# Reviewing an antibody interface against the sulfur carrier protein ThiS

The site on the bacterial sulfur carrier protein ThiS poses a mixed chemical problem. A short helix and its adjoining loop offer small nonpolar side chains and exposed backbone, flanked by arginines and an aspartate. A binder has to cover the nonpolar surface while compensating polar groups for the water they lose.

Target sequence: MQIVLNEEPRTFAAGATVADLVGTLGLGPRRIAVEVNRAVVPRAEYGSTVLHDGDTVEVIHFVGGG

Starting antibody Fv: VH: QVQLVQSGAEVKKPGSSVKVSCKASGGSISDFIVSWVRQAPGQGLEWMGWIDADDGLTNYAQKFQGRVIITADESSNTAYMELNSLKSEDTAVYYCAKKGDYDYYDDLIGESGAFAIWGQGTMVTVSS VL: DIVLTQTPLSLPVSLGDQASISCRSSQSLVYSDSSIYRHWYLQKPGQSPKLLIYKDSNLYSGVPDRFSGSGSGTDFTLKISRVEAEDLGVYFCSQVILGAGPTFGAGTKLELK

A model of the two together, with the target as the first chain:
């Protein structure tokens, strides 16, 4: 499954969710926000948001006022 | 640096359950994903699942789905792994681990794809 | 499912020897695919595993430069240029694919002859 993650194409496991992605990254979700196809995915929906071939995903890391 | 300290060894009978604790220090458990990995005697490592302590979001390996429950308590800075319906094949050392941090500007999965910090392990023995 | 096959399973050495440990993935890996990462861990007797090498060839903090790693296709390798007593133990390879759980090899025991 090919996903564009932070503007780079990457291969993900088939059927992977946003939760699976976050678990792979190893950071807690409160330090990040996730957009799929330019729409914010609420944290409560990470486990039910399935990624599909060709999706665009943006992981945004919150660093505070900087 | 984050440190992970686990509960002591346990001896269990087949059909029972075990709950292993993993207490973090040097950082808040809600700031990282806690993973659980086990090692049967003389065998390799086997991933069991992850938890995000902040909201309780979990992911379990298919082999353990339905038998493992991973939880966390932010007030005690502790994650837990409970394995139910124990069999002799579940005799193993159980580890909690934290993945390394990723660099958003370099590579999302660099060190973060590897387990950089491990608990000391908890021996669980299942015997009749 | 992905299987990681380590060779050898046991590697007897003398101190000062060179050592090489290999890991092969059952899944074909696309070299230009940055979504698949390969790692090495050392577990000394009575201890938890410790990260040595991440992403094929990067030494984790505090790991001596006598350790090196490389990967090509479905194969990746850990080398020790001069084995020291502190290097003895079991070496595990690992593979991580984005969106999936990690996989581990069965281990290679590095031990004195």
């Amino acid at each position: 499954m090919q996903i564009v993650l932070n503007e780079e194409p990457r291969t993900f496991a088939a059927g992977a969710t946003v939760a699976d992605l976050v678990g792979t990254l190893g950071l807690g979700p409160r330090r990040i926000a996730v957009e799929v196809n330019r729409a914010v995915v609420p944290r409560a929906e990470y486990g039910s948001t399935v990624l599909h071939d060709g999706d665009t995903v943006e992981v945004i890391h919150f660093v505070g006022g900087g | 640096q984050v440190q992970l300290v686990q509960s002591g060894a346990e001896v269990k009978k087949p059909g029972s359950s075990v709950k292993v604790s993993c207490k973090a220090s040097g950082g808040s458990i809600s700031d990282f994903i806690v993973s659980w990995v086990r090692q049967a005697p003389g065998q390799g490592l086997e991933w069991m699942g992850w938890i995000d302590a902040d909201d309780g979001l979990t992911n379990y390996a298919q082999k353990f789905q339905g038998r493992v429950i991973i939880t966390a308590d932010e007030s005690s800075n502790t994650a837990y792994m409970e394995l139910n319906s124990l069999k002799s094949e579940d005799t193993a050392v159980y580890y909690c681990a934290k993945k390394g941090d990723y660099d958003y500007y370099d590579d999302l999965i660099g060190e973060s794809g590897a387990f950089a910090i491990w608990g000391q392990g908890t021996m669980v023995t299942v015997s009749s | 499912d992905i299987v990681l096959t380590q060779t050898p399973l046991s590697l007897p050495v003398s101190l000062g020897d060179q050592a090489s440990i290999s890991c092969r993935s059952s899944q074909s890996l696309v070299y230009s695919d940055s979504s698949i990462y390969r790692h090495w861990y050392l577990q000394k007797p009575g201890q938890s595993p410790k990260l040595l090498i991440y992403k094929d060839s990067n030494l984790y903090s505090g790991v001596p430069d006598r350790f090196s790693g490389s990967g090509s296709g479905t194969d990746f390798t850990l080398k020790i240029s001069r084995v020291e007593a502190e290097d003895l133990g079991v070496y595990f390879c690992s593979q991580v694919i984005l969106g999936a759980g990690p996989t581990f090899g069965a281990g290679t025991k590095l031990e004195l002859k």

All structures and binding outcomes here come from computed models of the complex, not from measurement. Numbering is sequential along each chain; H: and L: mark the binder's heavy and light chains, and unprefixed residues belong to ThiS.

In the starting design, H:D31 and H:D54 pair with the basic patch of R30, R31 and R43, H:W50 rests on the helix at G23, and CDR-L3 spans F12 and T24. Each round mutates the current lead, initially this design.

## Round 1: L:S35R

With L:S35R, the modelled complex seems more loosely bound. The CDR-L1 serine sits against T11 and hydrogen-bonds to its backbone, whereas the arginine variant cannot be placed reliably. Repulsion from nearby R10 is one possible cause. The serine stays.

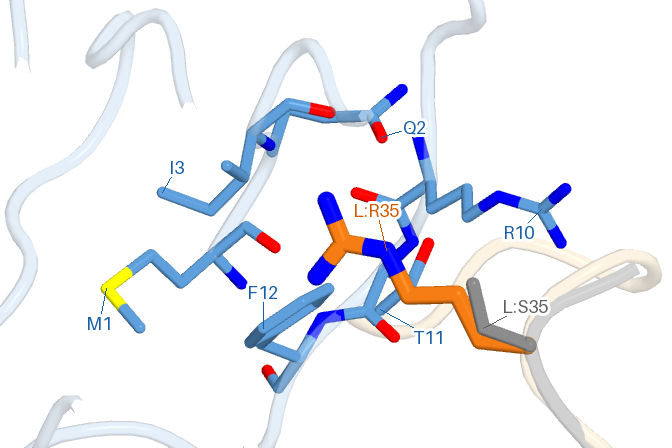
L:S35R overlaid on the earlier pose near R10, T11 and F12, with the old side chain gray, the new one orange and target residues blue. These views use one predicted model apiece and draw its polar contacts as dashes; the text follows the consensus of the predictions, so the two can differ.

## Round 2: H:D31Y, H:Y104K and L:G99P

Together, H:D31Y, H:Y104K and L:G99P are predicted to be detrimental to binding, and are dropped. In the current lead, H:D31 forms salt bridges with R30 and R31, the L:G99 backbone hydrogen-bonds to T24, and H:Y104 has no consistent partner. The variant's pose is uncertain. Tyrosine removes a complementary charge and proline constrains the backbone, but no mutation can be blamed individually.

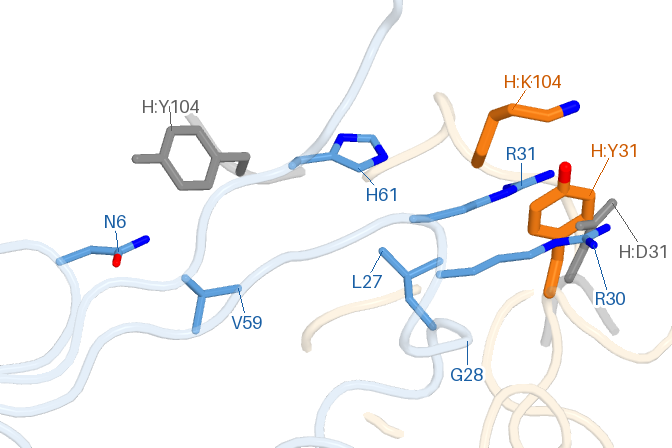
H:D31Y and H:Y104K overlaid on the earlier pose, with R30, R31 and H61.

## Round 3: H:K99H

Applied to the current lead, H:K99H is computed to be binding-neutral. The CDR-H3 lysine hydrogen-bonds to the backbone of G23 and T24 and lies against G26. Histidine keeps only the G23 bond, while a new salt bridge from H:E74 to R30 may offset the loss. The mutation is not kept.

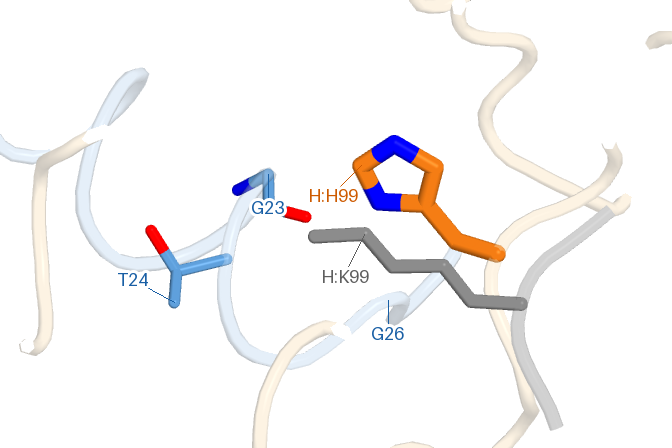
H:K99H beside G23, T24 and G26.

## Round 4: H:D55A and L:L98F

With H:D55A and L:L98F, predicted binding is looser, so neither is retained. H:D55 only grazes R43, but L:L98 nestles among R10, F12 and T24 and shares a backbone hydrogen bond with A13. No dependable pose emerges for the variant. A rigid ring may fit poorly there, though losing the acid could also matter.

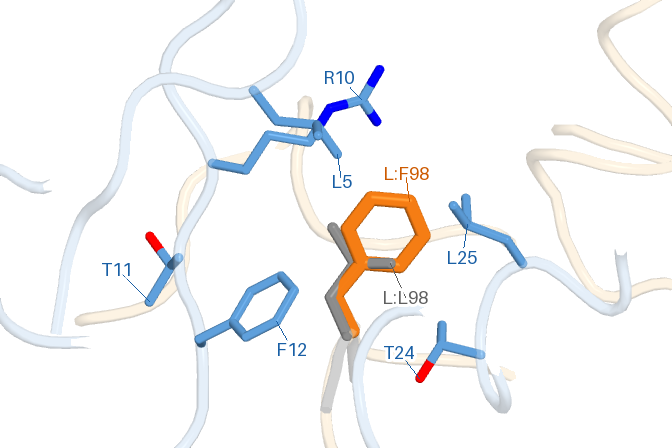
L:L98F among R10, F12, T24 and L25.

## Round 5: H:I33L

H:I33L is expected to benefit binding and gives the new lead. This CDR-H1 side chain shifts its packing from G26 and L27 to P29, while H:D54 loses its salt bridge to R43. Moving the branch point away from the backbone may suit the target loop, although the contacts alone do not explain the gain.

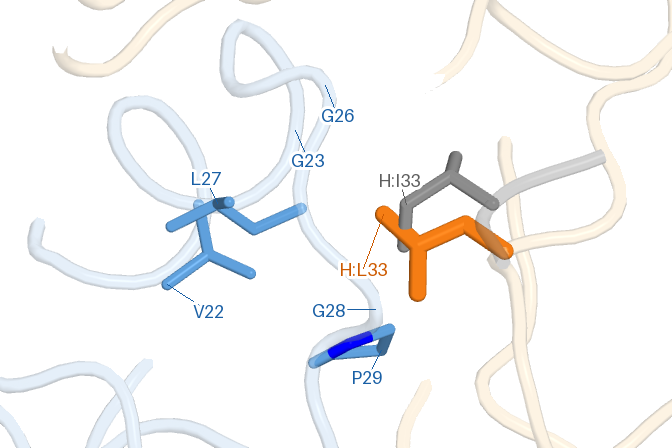
H:I33L beside G26, L27 and P29.

## Round 6: H:Y102E, H:G113L and L:V96Y

Applied together, H:Y102E, H:G113L and L:V96Y strongly disfavor predicted binding and are discarded. Beforehand, H:Y102 lies against L27, L:V96 against T24, and H:G113 just reaches T24. The variant has no trustworthy pose. Larger side chains plausibly crowd T24, and glutamate is a poor partner for leucine, but these effects cannot be separated.

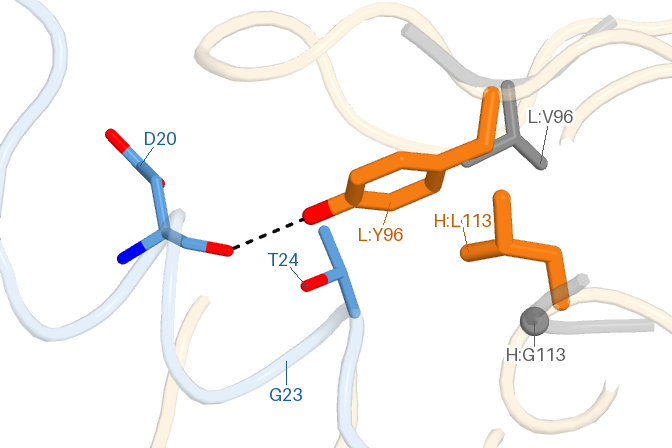
L:V96Y and H:G113L near D20, G23 and T24.

## Round 7: H:D52I and L:S35L

With H:D52I and L:S35L, the modelled complex seems about as tightly bound, and the current lead stands. Isoleucine preserves the aspartate's contact with P29 but gives up its salt bridge to R43, which H:D54 takes over. L:L35 loses the serine's hold on T11, and H:L33 leaves P29. Neither original side chain appears indispensable in this combination.

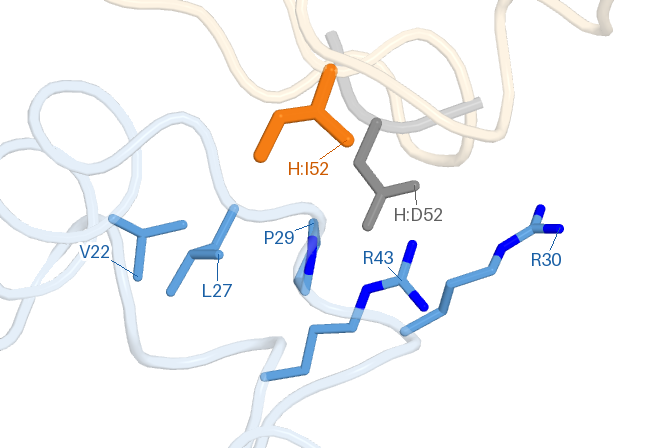
H:D52I near V22, P29 and R43.

## Round 8: L:G99L

L:G99L is predicted to be highly detrimental to binding. This CDR-L3 glycine lightly brushes F12, A13, A16, D20, L21 and T24, and the leucine variant finds no reliable placement. Being so closely surrounded suggests that there is no room for a bulky side chain. Glycine stays.

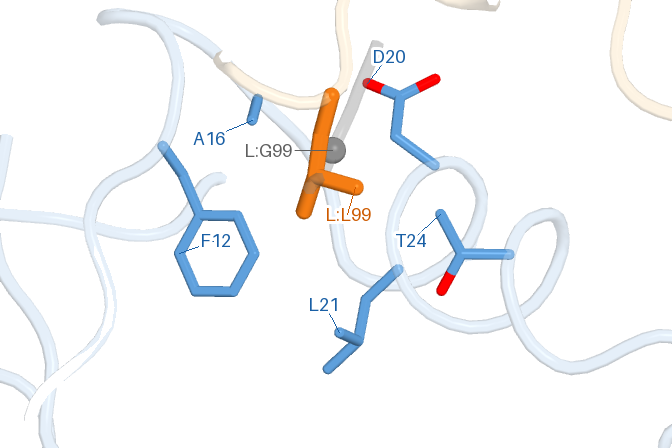
L:G99L amid F12, A16, D20, L21 and T24.

## Round 9: H:W50E and L:I97G

Applied to the current lead, H:W50E and L:I97G sharply disfavor computed binding and are rejected. The tryptophan covers A19 and G23, while L:I97 skims A13 and T24; the new contacts are unresolved. Glutamate may be costly because it replaces a broad nonpolar face with a charge near D20, though glycine could also loosen CDR-L3.

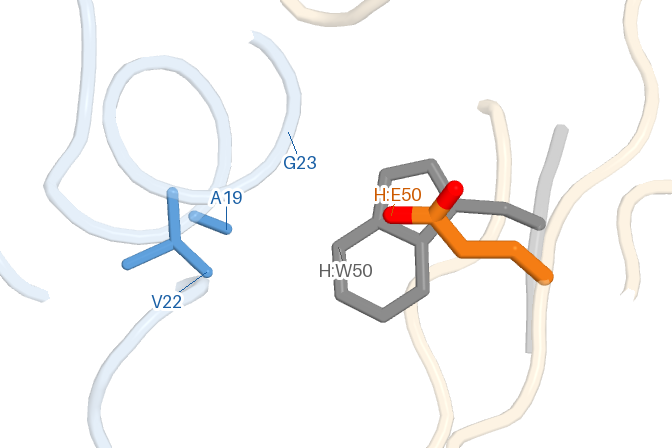
H:W50E beside A19, V22 and G23.

## Round 10: H:D52M, H:N59R and H:K99A

With H:D52M, H:N59R and H:K99A, the predicted complex seems more tightly bound, and all are carried forward. In CDR-H2, methionine surrenders the R43 salt bridge but extends packing from P29 to A19 and V22. H:N59 touches A19 and hydrogen-bonds to D20; arginine instead forms a salt bridge with D20 and a hydrogen bond with T17. H:A99 trades the lysine's bond to the G23 backbone for contact with G26.

The pose also shifts: H:L33 moves from P29 to L27, H:D54 pairs with R43, and H:E74 with R30. Broader nonpolar coverage and better charge pairing probably contribute, but the credit belongs to the set.

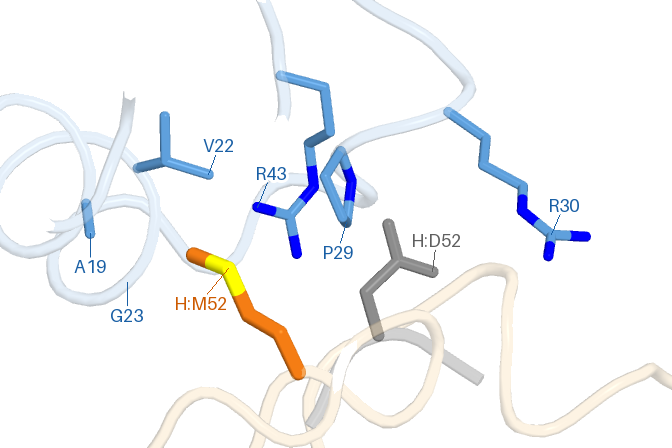
H:D52M among A19, V22, P29 and R43.

## Round 11: H:Y104N

H:Y104N is expected to be neutral for binding and is not adopted. Neither residue at this CDR-H3 position engages ThiS consistently, which may explain the indifference. Elsewhere, H:D54 gains contact with R30.

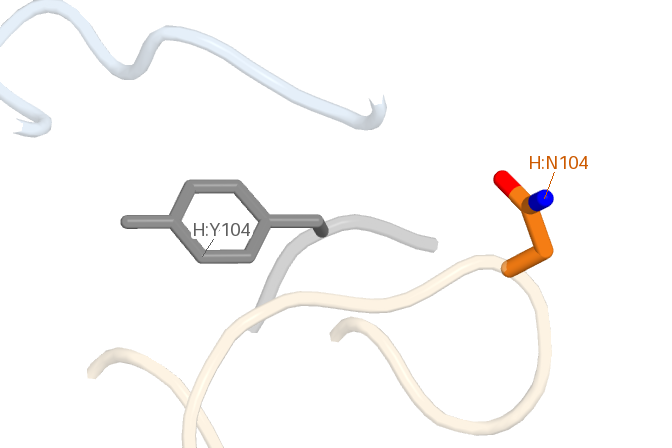
H:Y104N with the old binder overlaid on the new pose and no target residue close enough to draw.

## Round 12: H:W50R, L:Y31V and L:S35Y

Applied together, H:W50R, L:Y31V and L:S35Y heavily disfavor modelled binding, leaving the current lead unchanged. They replace the ring over A19 and G23 along with CDR-L1 residues that contact T11, and no credible pose results. As in round 9, a large loss accompanies removal of the tryptophan, but neither round isolates it.

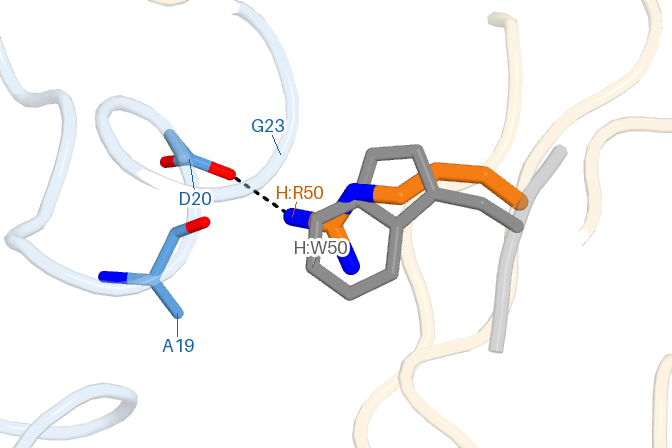
H:W50R beside A19, D20 and G23.

## Round 13: H:I109S and L:I97H

With H:I109S and L:I97H, the computed complex seems more tightly bound and becomes the current lead. L:I97 only grazes T24, whereas histidine lies along T11, F12 and A13. Neither H:I109 nor its replacement has a lasting contact. Elsewhere, H:S30 and H:D54 meet R30 and H:E111 meets L27, while H:L33 releases L27, H:E74 releases R30 and L:Y31 releases T11. The ring's packing is the most visible explanation, though serine may help indirectly.

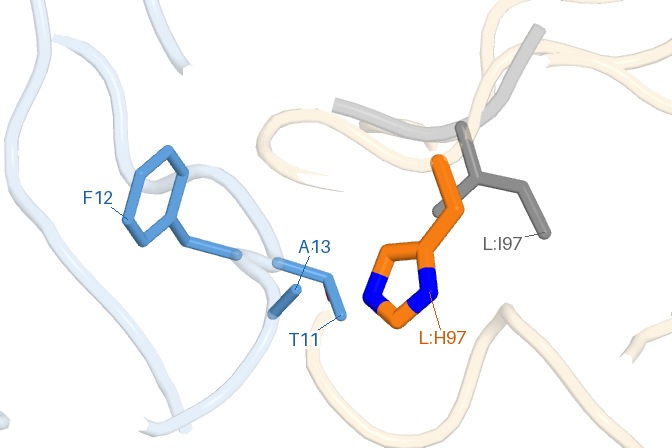
L:I97H alongside T11, F12 and A13.

## Round 14: L:S34P

L:S34P is predicted to be neutral relative to the current lead and is left out. Neither serine nor proline holds a target contact. Neighboring L:D33 gains a backbone hydrogen bond to R10, without evident benefit.

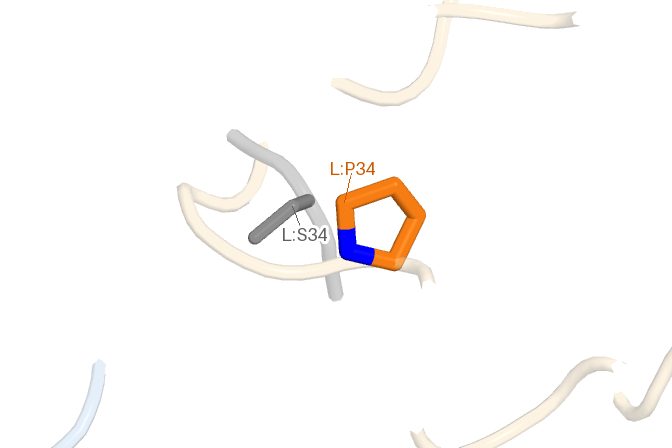
L:S34P, with no target residue near enough to draw.

## Round 15: H:F32L

Applied to the current lead, H:F32L favors predicted binding and is kept. Both side chains make only glancing contact with G28. Adjacent H:L33 gains packing against G26, while H:S30 leaves R30. The smaller residue may let CDR-H1 settle differently, since its own contacts do not account for the improvement.

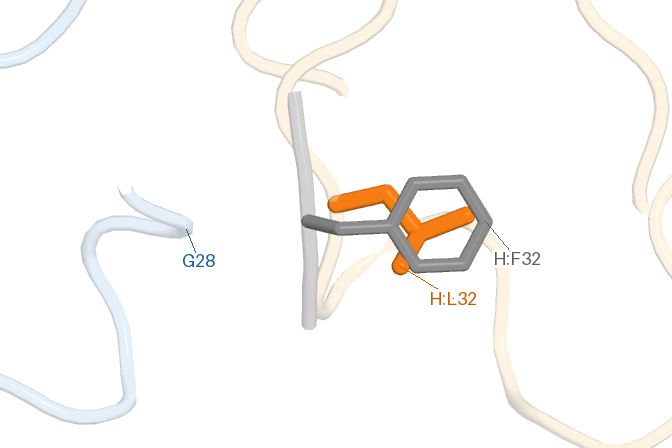
H:F32L near G28.

## Round 16: H:D54E

With H:D54E, the modelled complex seems far more loosely bound, so aspartate stays. Aspartate rests against R30 and forms a salt bridge with R43. Glutamate bridges to both, while H:E111 loses its packing against L27. The longer side chain may displace the binder, but the contacts do not explain so large a loss.

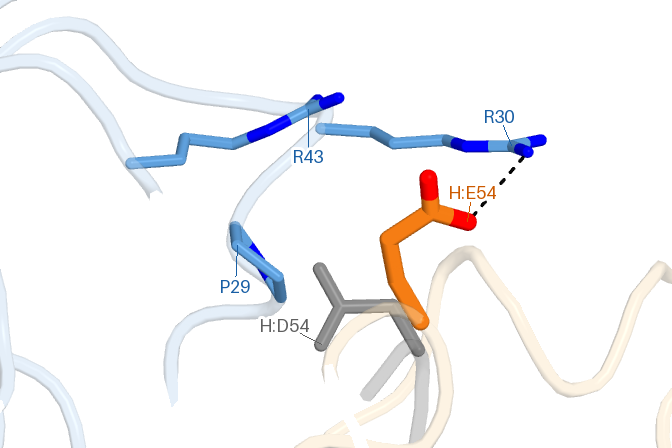
H:D54E beside P29, R30 and R43.

## The resulting design

The best design is the lead from round 15, carrying H:F32L, H:I33L, H:D52M, H:N59R, H:K99A, H:I109S and L:I97H. It is predicted to bind far better than the start, with a confidently modelled interface.

Final sequence: VH: QVQLVQSGAEVKKPGSSVKVSCKASGGSISDLLVSWVRQAPGQGLEWMGWIMADDGLTRYAQKFQGRVIITADESSNTAYMELNSLKSEDTAVYYCAKAGDYDYYDDLSGESGAFAIWGQGTMVTVSS VL: DIVLTQTPLSLPVSLGDQASISCRSSQSLVYSDSSIYRHWYLQKPGQSPKLLIYKDSNLYSGVPDRFSGSGSGTDFTLKISRVEAEDLGVYFCSQVHLGAGPTFGAGTKLELK

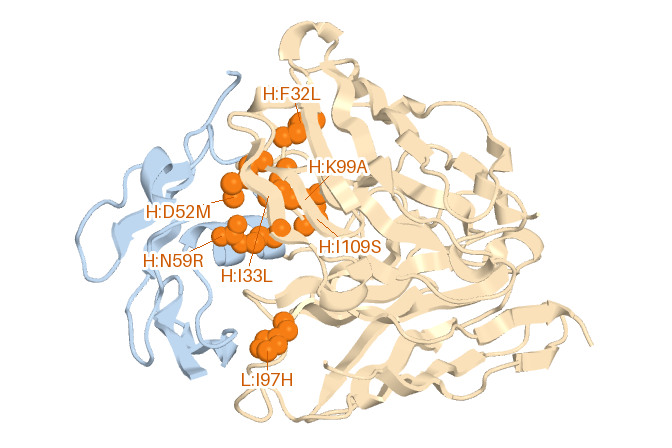
The whole final complex, with ThiS pale blue, the binder pale orange and side chains that differ from the start as orange spheres.

## What ThiS wants from a binder

The predictions favor a nonpolar center: H:W50 over A19 and G23, flexible H:M52 across A19, V22 and P29, and H:L33 and small H:A99 against G26. Nearby, H:L32 is preferred to phenylalanine. Complementary charges surround this center, with H:D31 at R30, H:D54 and H:D55 at R43, and H:R59 at D20.

In CDR-L3, the favored design places the H:-chain-independent ring of L:H97 along T11 and A13, aliphatic L:L98 among R10, F12, L21 and L25, and compact L:V96 and L:G99 at T24. CDR-L1 adds hydrogen bonds to R10 and T11, while CDR-H3 bonds to the L25 backbone through H:G113 and reaches H61 and V63.

Single mutations argue against bulk at L:G99, arginine at L:S35 and a longer acid at H:D54, even when it adds a salt bridge. Combined mutations suggest, less certainly, avoiding replacement of H:W50, loss of the H:D31 charge and crowding around T24.